# An antibody Fv against a Pseudomonas Cache domain-containing protein

A phenylalanine on a helix stood out in this site, an aromatic ring beside loops rich in acidic and polar residues. It belonged to the target, a Cache domain-containing protein from Pseudomonas. All structures and outcomes described here were computed, and none came from an assay.

Target sequence: MQGDVQAAECFMFDTLQRDQRFELFYLVDRTGTQISENIGLEKDSASPNCKGRNWVQRPWFREVAEHLTSHITPAYRSSATDAFCITVSVPIFAANGQLHRVLAADVRLSALV

Starting Fv: VH: QVQLQESGPGLVKPSETLSLTCTVSGFSIDKDDLHWVRQAPGKGLEWLGVIQPGGSAQYNTPFTSRLTISVDTSKNQFSLKLSSVTAADTAVYYCAREIQRAFFHWGQGTLVTVSS VL: EIVLTQSPDFQSVTPKEKVTITCRASQSVWFYLHWYQQKPDQSPKLLIKHYKVTISGIPSRFSGSGSGTDFTLTINSLEAEDAATYYCQQTSNDPLTFGQGTKLEIK

Predicted structure:
Amino acid sequence: MQGDVQAAECFMFDTLQRDQRFELFYLVDRTGTQISENIGLEKDSASPNCKGRNWVQRPWFREVAEHLTSHITPAYRSSATDAFCITVSVPIFAANGQLHRVLAADVRLSALV
Amino acid sequence: QVQLQESGPGLVKPSETLSLTCTVSGFSIDKDDLHWVRQAPGKGLEWLGVIQPGGSAQYNTPFTSRLTISVDTSKNQFSLKLSSVTAADTAVYYCAREIQRAFFHWGQGTLVTVSS
Amino acid sequence: EIVLTQSPDFQSVTPKEKVTITCRASQSVWFYLHWYQQKPDQSPKLLIKHYKVTISGIPSRFSGSGSGTDFTLTINSLEAEDAATYYCQQTSNDPLTFGQGTKLEIK
């Protein structure tokens, strides 16, 4: 379990290096609880620790959990970066086809010009 | 302004228990992994252990039988107890806050001397 | 346990020169390698997280590079205030470990 999450975090970190549109990645389980660190480009020591926090009420989780398809939010102000962004989220399925996890990414609006 | 501050006796007799407290401010203690690190005079940094949100602790192998880390969320404090100390346990003891697996915030350190 | 071996143990350097400190891990630590600066009688200070991500408030002359097992901290154009001991740290596997340290002094 720990090594599985570390492999995912490594994928997130590598993706940030290759694609400048992404600002932040995070992974949650099927209940909406965040199981990864926030993986991003933030350099501020005041960044909150979100691991263990539950996001079941957020659209980027709820829409994926309800419809089992990817979701893109409207623009909003990120609580993690205090910048306007969108969140893209995708389901990750277990071998039996049930929702296993949700992978989410924030894209800063300034990066979309 | 995040702060961590170690406190406790600076002198402990051999075979007794070293007891330290880290008082934190500027963040909720129940949200982050919190660590103890020590440094013997003139030596490098040695990781002792961590307490995670929810109260689970893990310890470096040499200390598993002697070390207890605990948290008191009502006081914004977490503590270290190291039993059966010897002169080899003389060190500066630091508490530290982990964010994204890196230790962003450190206490100023407190020297504990183990001596008769 | 993952052993981190730093090189050199000690270096005496002239201001304005480029300094390179290496950290080799006994097995891959992925990107979970961090660098700390410790000045005399002070606590450690985070310089670089995740081997190359810079920290707010740290001078731009500090940079990090590397891969899974081999990591480098670079100080471009050394300043007198950079005289300190530098530690690498891995947080990939328990127990968390530090390198033995590299002490920099100013000539």
């Amino acid at each position: 379990m720990q090594g599985d999450v570390q492999a995912a975090e490594c994928f997130m970190f590598d993706t940030l290096q290759r694609d400048q549109r992404f600002e932040l990645f995070y992974l949650v389980d099927r209940t909406g609880t965040q199981i990864s660190e926030n993986i991003g480009l933030e350099k501020d020591s005041a960044s909150p620790n979100c691991k263990g926090r539950n996001w079941v009420q957020r659209p980027w989780f709820r829409e994926v959990a309800e419809h089992l398809t990817s979701h893109i939010t409207p623009a909003y102000r990120s609580s993690a970066t205090d910048a306007f962004c969108i969140t893209v989220s995708v389901p990750i399925f277990a071998a039996n086809g049930q929702l296993h996890r949700v992978l989410a990414a924030d894209v800063r609006l300034s990066a979309l010009v | 302004q995040v702060q961590l501050q170690e406190s406790g006796p600076g002198l402990v007799k051999p075979s007794e228990t070293l007891s330290l407290t880290c008082t934190v401010s500027g963040f909720s203690i129940d949200k982050d992994d919190l660590h103890w690190v020590r440094q013997a005079p003139g030596k490098g940094l040695e990781w002792l252990g961590v307490i995670q949100p929810g109260g689970s602790a893990q310890y470096n192998t040499p200390f598993t039988s002697r070390l207890t880390i605990s948290v008191d969320t009502s006081k914004n404090q977490f503590s270290l107890k190291l039993s059966s100390v010897t002169a080899a346990d003389t060190a500066v003891y630091y508490c530290a806050r982990e964010i994204q697996r890196a230790f962003f915030h450190w206490g100023q350190g407190t020297l504990v001397t183990v001596s008769s | 346990e993952i052993v981190l071996t730093q090189s050199p143990d000690f270096q005496s350097v002239t201001p304005k020169e480029k300094v390179t400190i290496t950290c080799r891990a006994s097995q891959s630590v992925w990107f979970y390698l961090h660098w700390y600066q410790q000045k005399p009688d002070q606590s450690p200070k985070l310089l670089i997280k995740h081997y190359k991500v810079t920290i707010s408030g740290i001078p731009s002359r500090f940079s990090g590079s590397g891969s899974g097992t081999d990591f480098t901290l670079t100080i471009n154009s050394l300043e007198a205030e950079d005289a300190a001991t530098y530690y690498c740290q891995q947080t990939s596997n328990d127990p968390l470990t530090f390198g033995q340290g590299t002490k920099l002094e100013i000539k």

Binder residues are marked HC (heavy chain) or LC (light chain) and numbered sequentially along each chain; unmarked residues are the target's. Initially, LC loops surrounded the helix bearing Phe13, while CDR-H3 lay near Glu37, Glu42 and Ser45. Each candidate was made from and compared with the template, the best design up to that point.

## 1. HC Q100N

Predicted affinity for the HC Q100N variant went up, and it became the template. HC Gln100 had hydrogen-bonded to Glu42, whereas the shorter asparagine only grazed Glu37, Asn38 and Ser47. These contacts did not explain the gain.

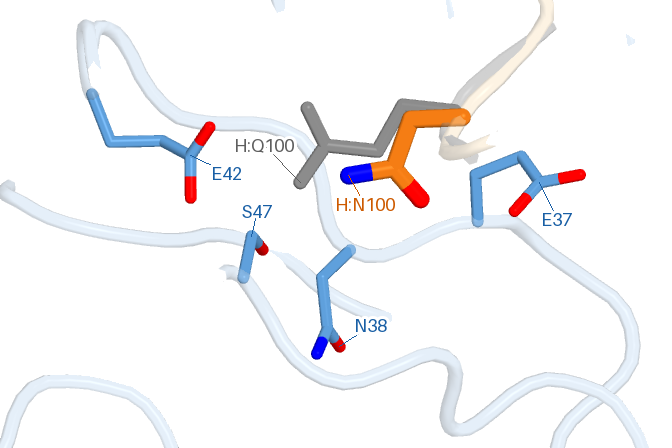
HC Q100N, old side chain in gray and new in orange, with the target's Glu37, Asn38, Glu42 and Ser47 in blue. In every panel, a dashed line is a polar contact in that particular model; the text counts only contacts that most of the models share.

## 2. LC Y32L/S92L

LC Y32L/S92L amounted to a large predicted setback. LC Tyr32 had rested against Gln6 and hydrogen-bonded to Glu9, while the LC Ser92 backbone bonded to Gln6. The candidate could not be placed reliably on the target. Leucine's inability to bond to Glu9 was a plausible cause, though neither mutation was tried alone.

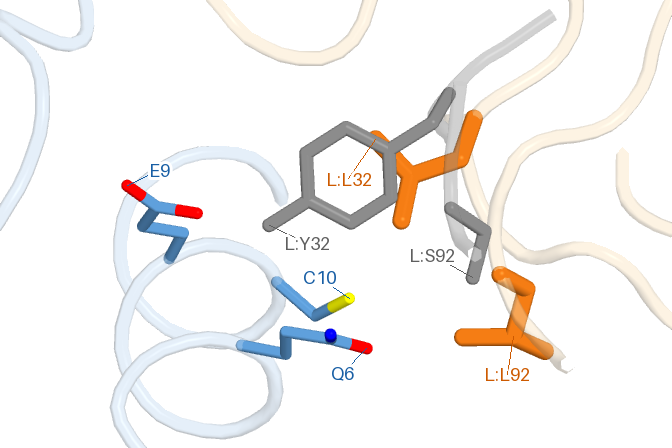
LC Y32L/S92L with Gln6, Glu9 and Cys10.

## 3. LC K52I/V53Y

LC K52I/V53Y was expected to make binding neither stronger nor weaker, and the template stayed. In CDR-L2, LC Ile52 kept the lysine's contact with Phe13 but lost its hydrogen bond to Gln17. LC Tyr53 bonded to Gln17 instead and added Gly40 to the valine's contacts with Phe13 and Leu41, so gains and losses may have cancelled.

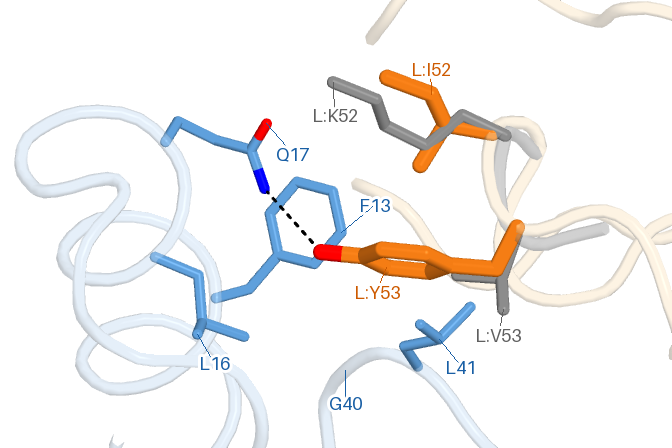
LC K52I/V53Y near Phe13, Gln17, Gly40 and Leu41, with the old binder overlaid on the new pose.

## 4. HC N100H/H105Q

Predicted affinity for HC N100H/H105Q stayed about the same, and the pair was not kept. Unlike the loosely engaged asparagine, HC His100 hydrogen-bonded to Glu37 and Ser47 and lay against Asn38. HC Gln105 bonded to Ser45, where histidine had simply packed. The new bonds may only have repaid the cost of stripping water from polar groups.

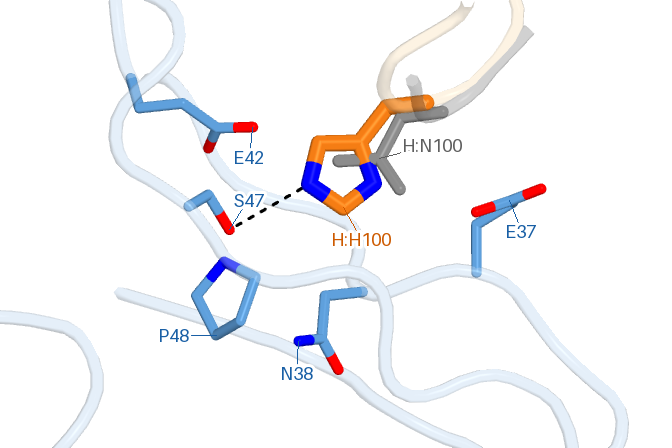
HC N100H with Glu37, Asn38 and Ser47.

## 5. LC F31S/I55R

The computed verdict on LC F31S/I55R was a severe setback, with no dependable binding geometry. LC Phe31 in CDR-L1 had covered Glu9, Cys10 and Phe13, while LC Ile55 merely brushed Lys43. Loss of the ring against the helix seemed the likelier cause, although the arginine could have contributed.

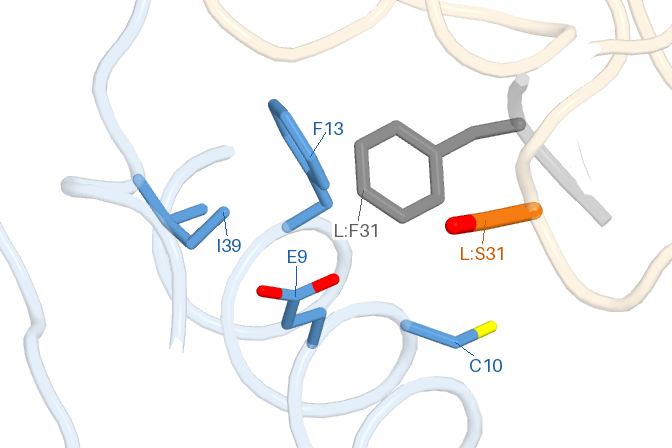
LC F31S with Glu9, Cys10, Phe13 and Ile39.

## 6. HC K31E/LC F31Q

There was reason to expect that HC K31E/LC F31Q made binding far weaker. No credible complex emerged. HC Lys31 had bonded to Asn49 through its backbone, which glutamate could in principle also do. Suspicion again fell on exchanging LC Phe31 for a polar residue, though added negative charge near an acidic site might also have hurt.

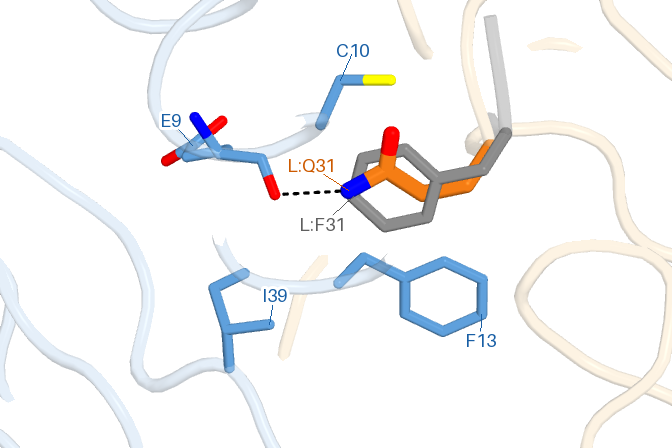
LC F31Q with Glu9, Cys10, Phe13 and Ile39.

## 7. LC W30F/H50W

Modelled affinity rose with LC W30F/H50W, and both mutations entered the template. LC Phe30 kept the former tryptophan's contacts with Gln6 and Cys10 but gave up Ala7. LC Trp50 reached Ile39 as well as Phe13, the histidine's partner, and LC Phe31 also gained Ile39, suggesting fuller burial of this hydrophobic patch. Meanwhile, the HC Arg101 salt bridge moved from Glu9 to Glu37.

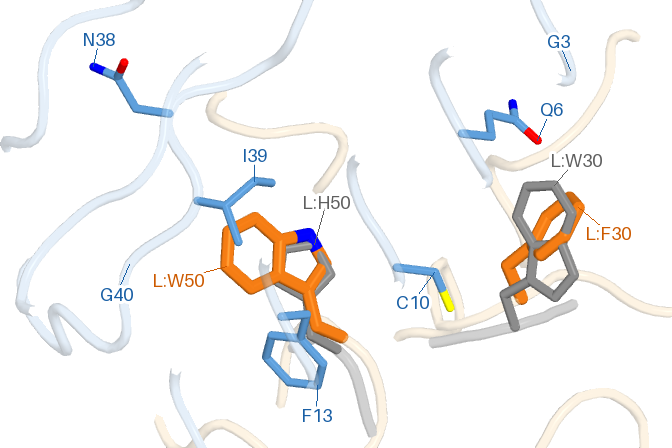
LC W30F/H50W with Gln6, Cys10, Phe13 and Ile39.

## 8. LC I55D

LC I55D was a predicted setback and was dropped. The isoleucine had only skimmed Lys43, and aspartate found no lasting partner. LC Phe31 and LC Trp50 both lost Ile39, so the mutation may have acted indirectly, by shifting how the light chain sat.

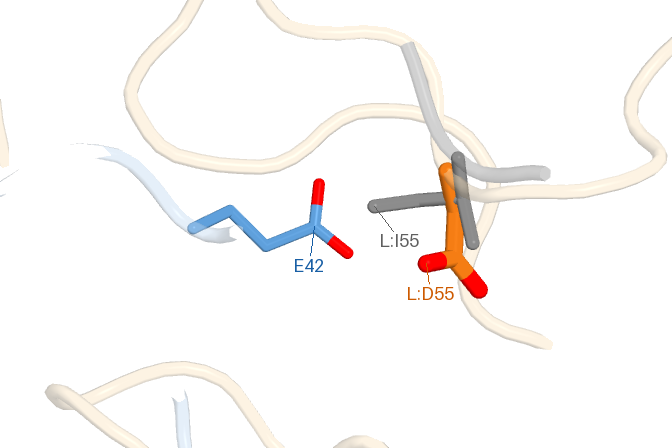
LC I55D near Glu42, with the old binder overlaid on the new pose.

## 9. HC I99H/LC Y32H

HC I99H/LC Y32H was expected to weaken binding, leaving the template unchanged. HC His99 added Ser47 to the isoleucine's contact with Ser45. LC His32, however, scarcely reached Glu9, where tyrosine had both packed and hydrogen-bonded, and it lost Gln6. The shorter ring probably cost more than the loop contact returned.

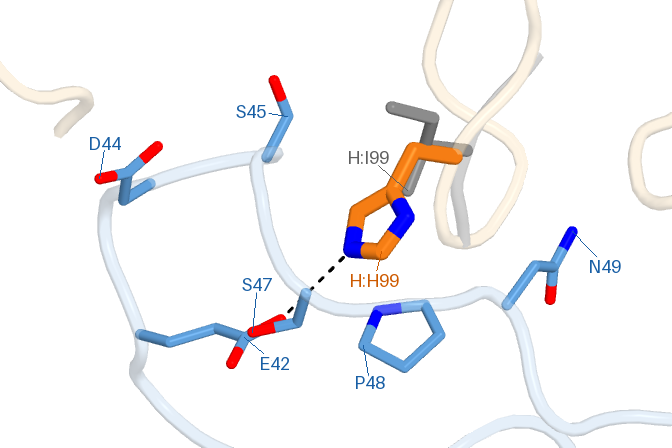
HC I99H with Asp44, Ser45, Ser47 and Asn49.

## 10. LC K49Y/S92N

Predicted affinity for LC K49Y/S92N went down, and the pair was set aside. The framework residue LC Lys49 had lightly touched Gly40 and Glu42; tyrosine only grazed Glu42. LC Asn92 still hydrogen-bonded to Gln6 but lacked the serine's backbone bond to it, and LC Tyr32 lost its packing there. A looser hold on Gln6 may have contributed.

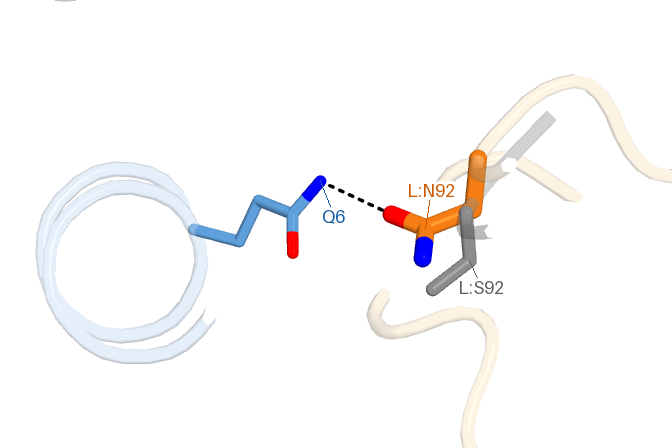
LC S92N with Gln6.

## 11. LC Y32H/V53F

In the predictions, LC Y32H/V53F was a major setback. LC Phe53 touched Leu41 in addition to the valine's Phe13, but LC His32 again surrendered the tyrosine's hold on Gln6 and Glu9. LC Phe31 also lost Ile39 and LC Lys52 lost Phe13, perhaps explaining a steeper fall than in candidate 9.

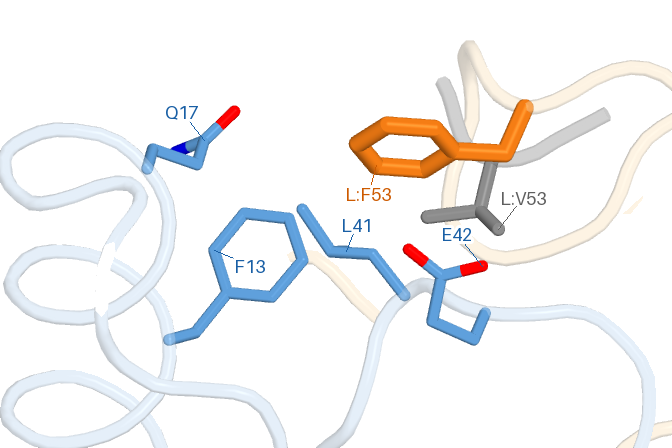
LC V53F with Phe13, Gln17, Leu41 and Glu42.

## 12. HC F104W/LC Y32R

Weaker binding was expected from HC F104W/LC Y32R, which was not retained. HC Trp104 extended the phenylalanine's contact with Ser45 to Lys43 and Asp44. LC Arg32 formed salt bridges with Glu9 and Glu37, but the tyrosine's packing disappeared, as did the LC Ser92 backbone bond to Gln6. Charge pairing apparently could not replace the ring's fit, unless the tryptophan was responsible.

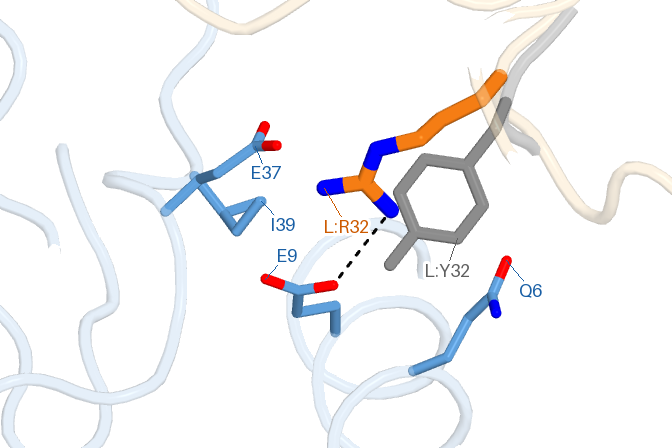
LC Y32R with Gln6, Glu9, Glu37 and Ile39.

## 13. HC R101T/LC S56E

Computed affinity went up for HC R101T/LC S56E, which became the template. HC Thr101 stayed against Glu37, giving up the arginine's salt bridge but removing a positive charge near Lys51. LC Ser56 had hydrogen-bonded to the Lys43 backbone; glutamate lay along Lys43 and Ser45 and bonded backbone to backbone with Asp44. HC Ile99 and HC Phe104 gained Ala46. Either reduced repulsion or a better seated target loop could have explained the gain.

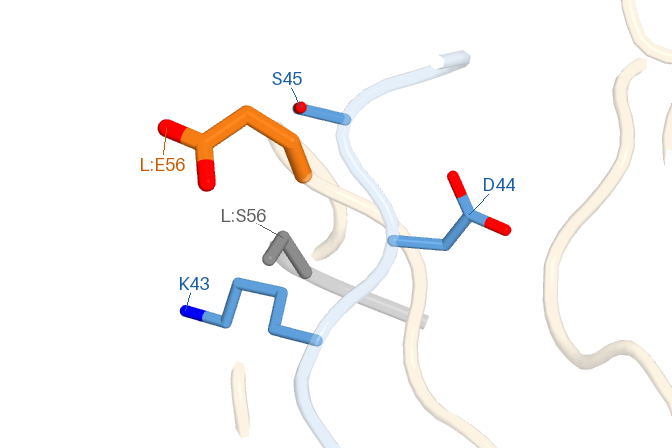
LC S56E with Lys43, Asp44 and Ser45.

## 14. LC V53W/T54H

LC V53W/T54H came out as a modelled setback and was discarded. LC Trp53 traded the valine's Leu41 contact for Phe13, Leu16, Gly40 and Glu42. LC His54 lost the threonine's backbone bond to Asp44 and hardly met Glu42. A salt bridge from LC Lys49 to Asp44 and the HC contacts with Ala46 also vanished, suggesting that the added bulk displaced the target loop.

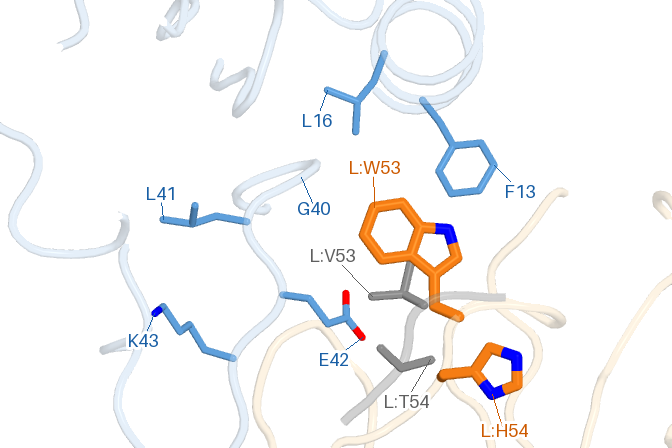
LC V53W/T54H with Phe13, Leu16, Leu41 and Glu42.

## 15. HC I99L/LC T54D

There was reason to expect that HC I99L/LC T54D made binding stronger, and both mutations were kept. HC Leu99 rested on Ala46, as isoleucine had. LC Asp54 preserved the backbone bond to Asp44 and added contact with Lys43, whose positive charge may have suited it, although no salt bridge appeared. Asn49 exchanged a bond with HC Asp32 for one with the HC Lys31 backbone. Neither mutation could be credited alone.

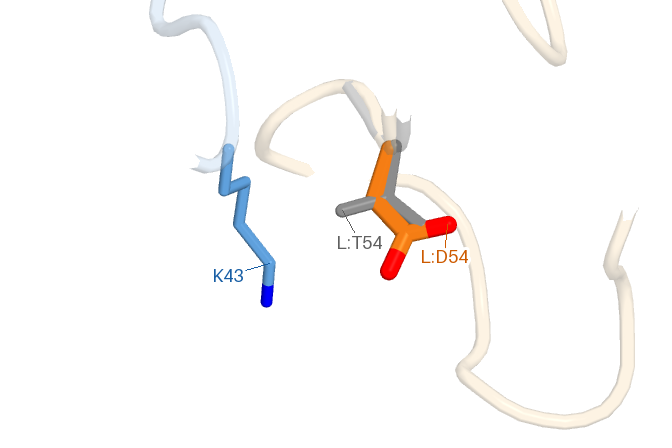
LC T54D with Lys43.

## The resulting design and the target's preferences

Candidate 15 was the best overall, with predicted binding far better than that of the starting Fv. It carried HC I99L/Q100N/R101T and LC W30F/H50W/T54D/S56E.

Final Fv: VH: QVQLQESGPGLVKPSETLSLTCTVSGFSIDKDDLHWVRQAPGKGLEWLGVIQPGGSAQYNTPFTSRLTISVDTSKNQFSLKLSSVTAADTAVYYCARELNTAFFHWGQGTLVTVSS VL: EIVLTQSPDFQSVTPKEKVTITCRASQSVFFYLHWYQQKPDQSPKLLIKWYKVDIEGIPSRFSGSGSGTDFTLTINSLEAEDAATYYCQQTSNDPLTFGQGTKLEIK

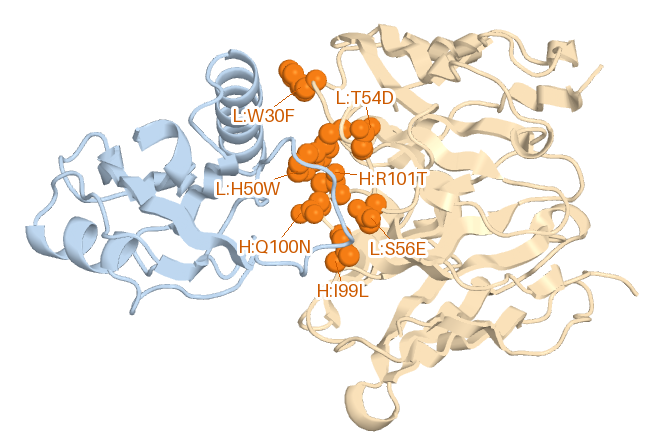
The final complex, with the target pale blue, the binder pale orange and side chains differing from the start as orange spheres.

Along the helix, the predictions favored aromatic side chains: LC Phe31 and LC Trp50 over Phe13 and Ile39, LC Phe30 on Cys10, and LC Tyr32 against Gln6 with a hydrogen bond to Glu9. LC Tyr51 and LC Lys52 completed the cover of Phe13 and bonded to Gln17, while the LC Ser92 backbone held Gln6.

Along the loops, they favored small, neutral polar residues at HC 100 and 101 beside Glu37, and hydrophobic ones at HC 99 and 104 against Ala46. Acidic residues at LC 54 and 56 lay on Lys43 with their backbones bonded to Asp44, which also paired with LC Lys49.

The predictions disfavored aspartate at LC 55 and every candidate that replaced LC Phe31, LC Tyr32 or LC Ser92, although those replacements always came with a second mutation. No candidate with an aromatic residue at LC 53 improved on its template. Added bulk or salt bridges were generally not rewarded when they came at the expense of existing ring packing and backbone hydrogen bonds.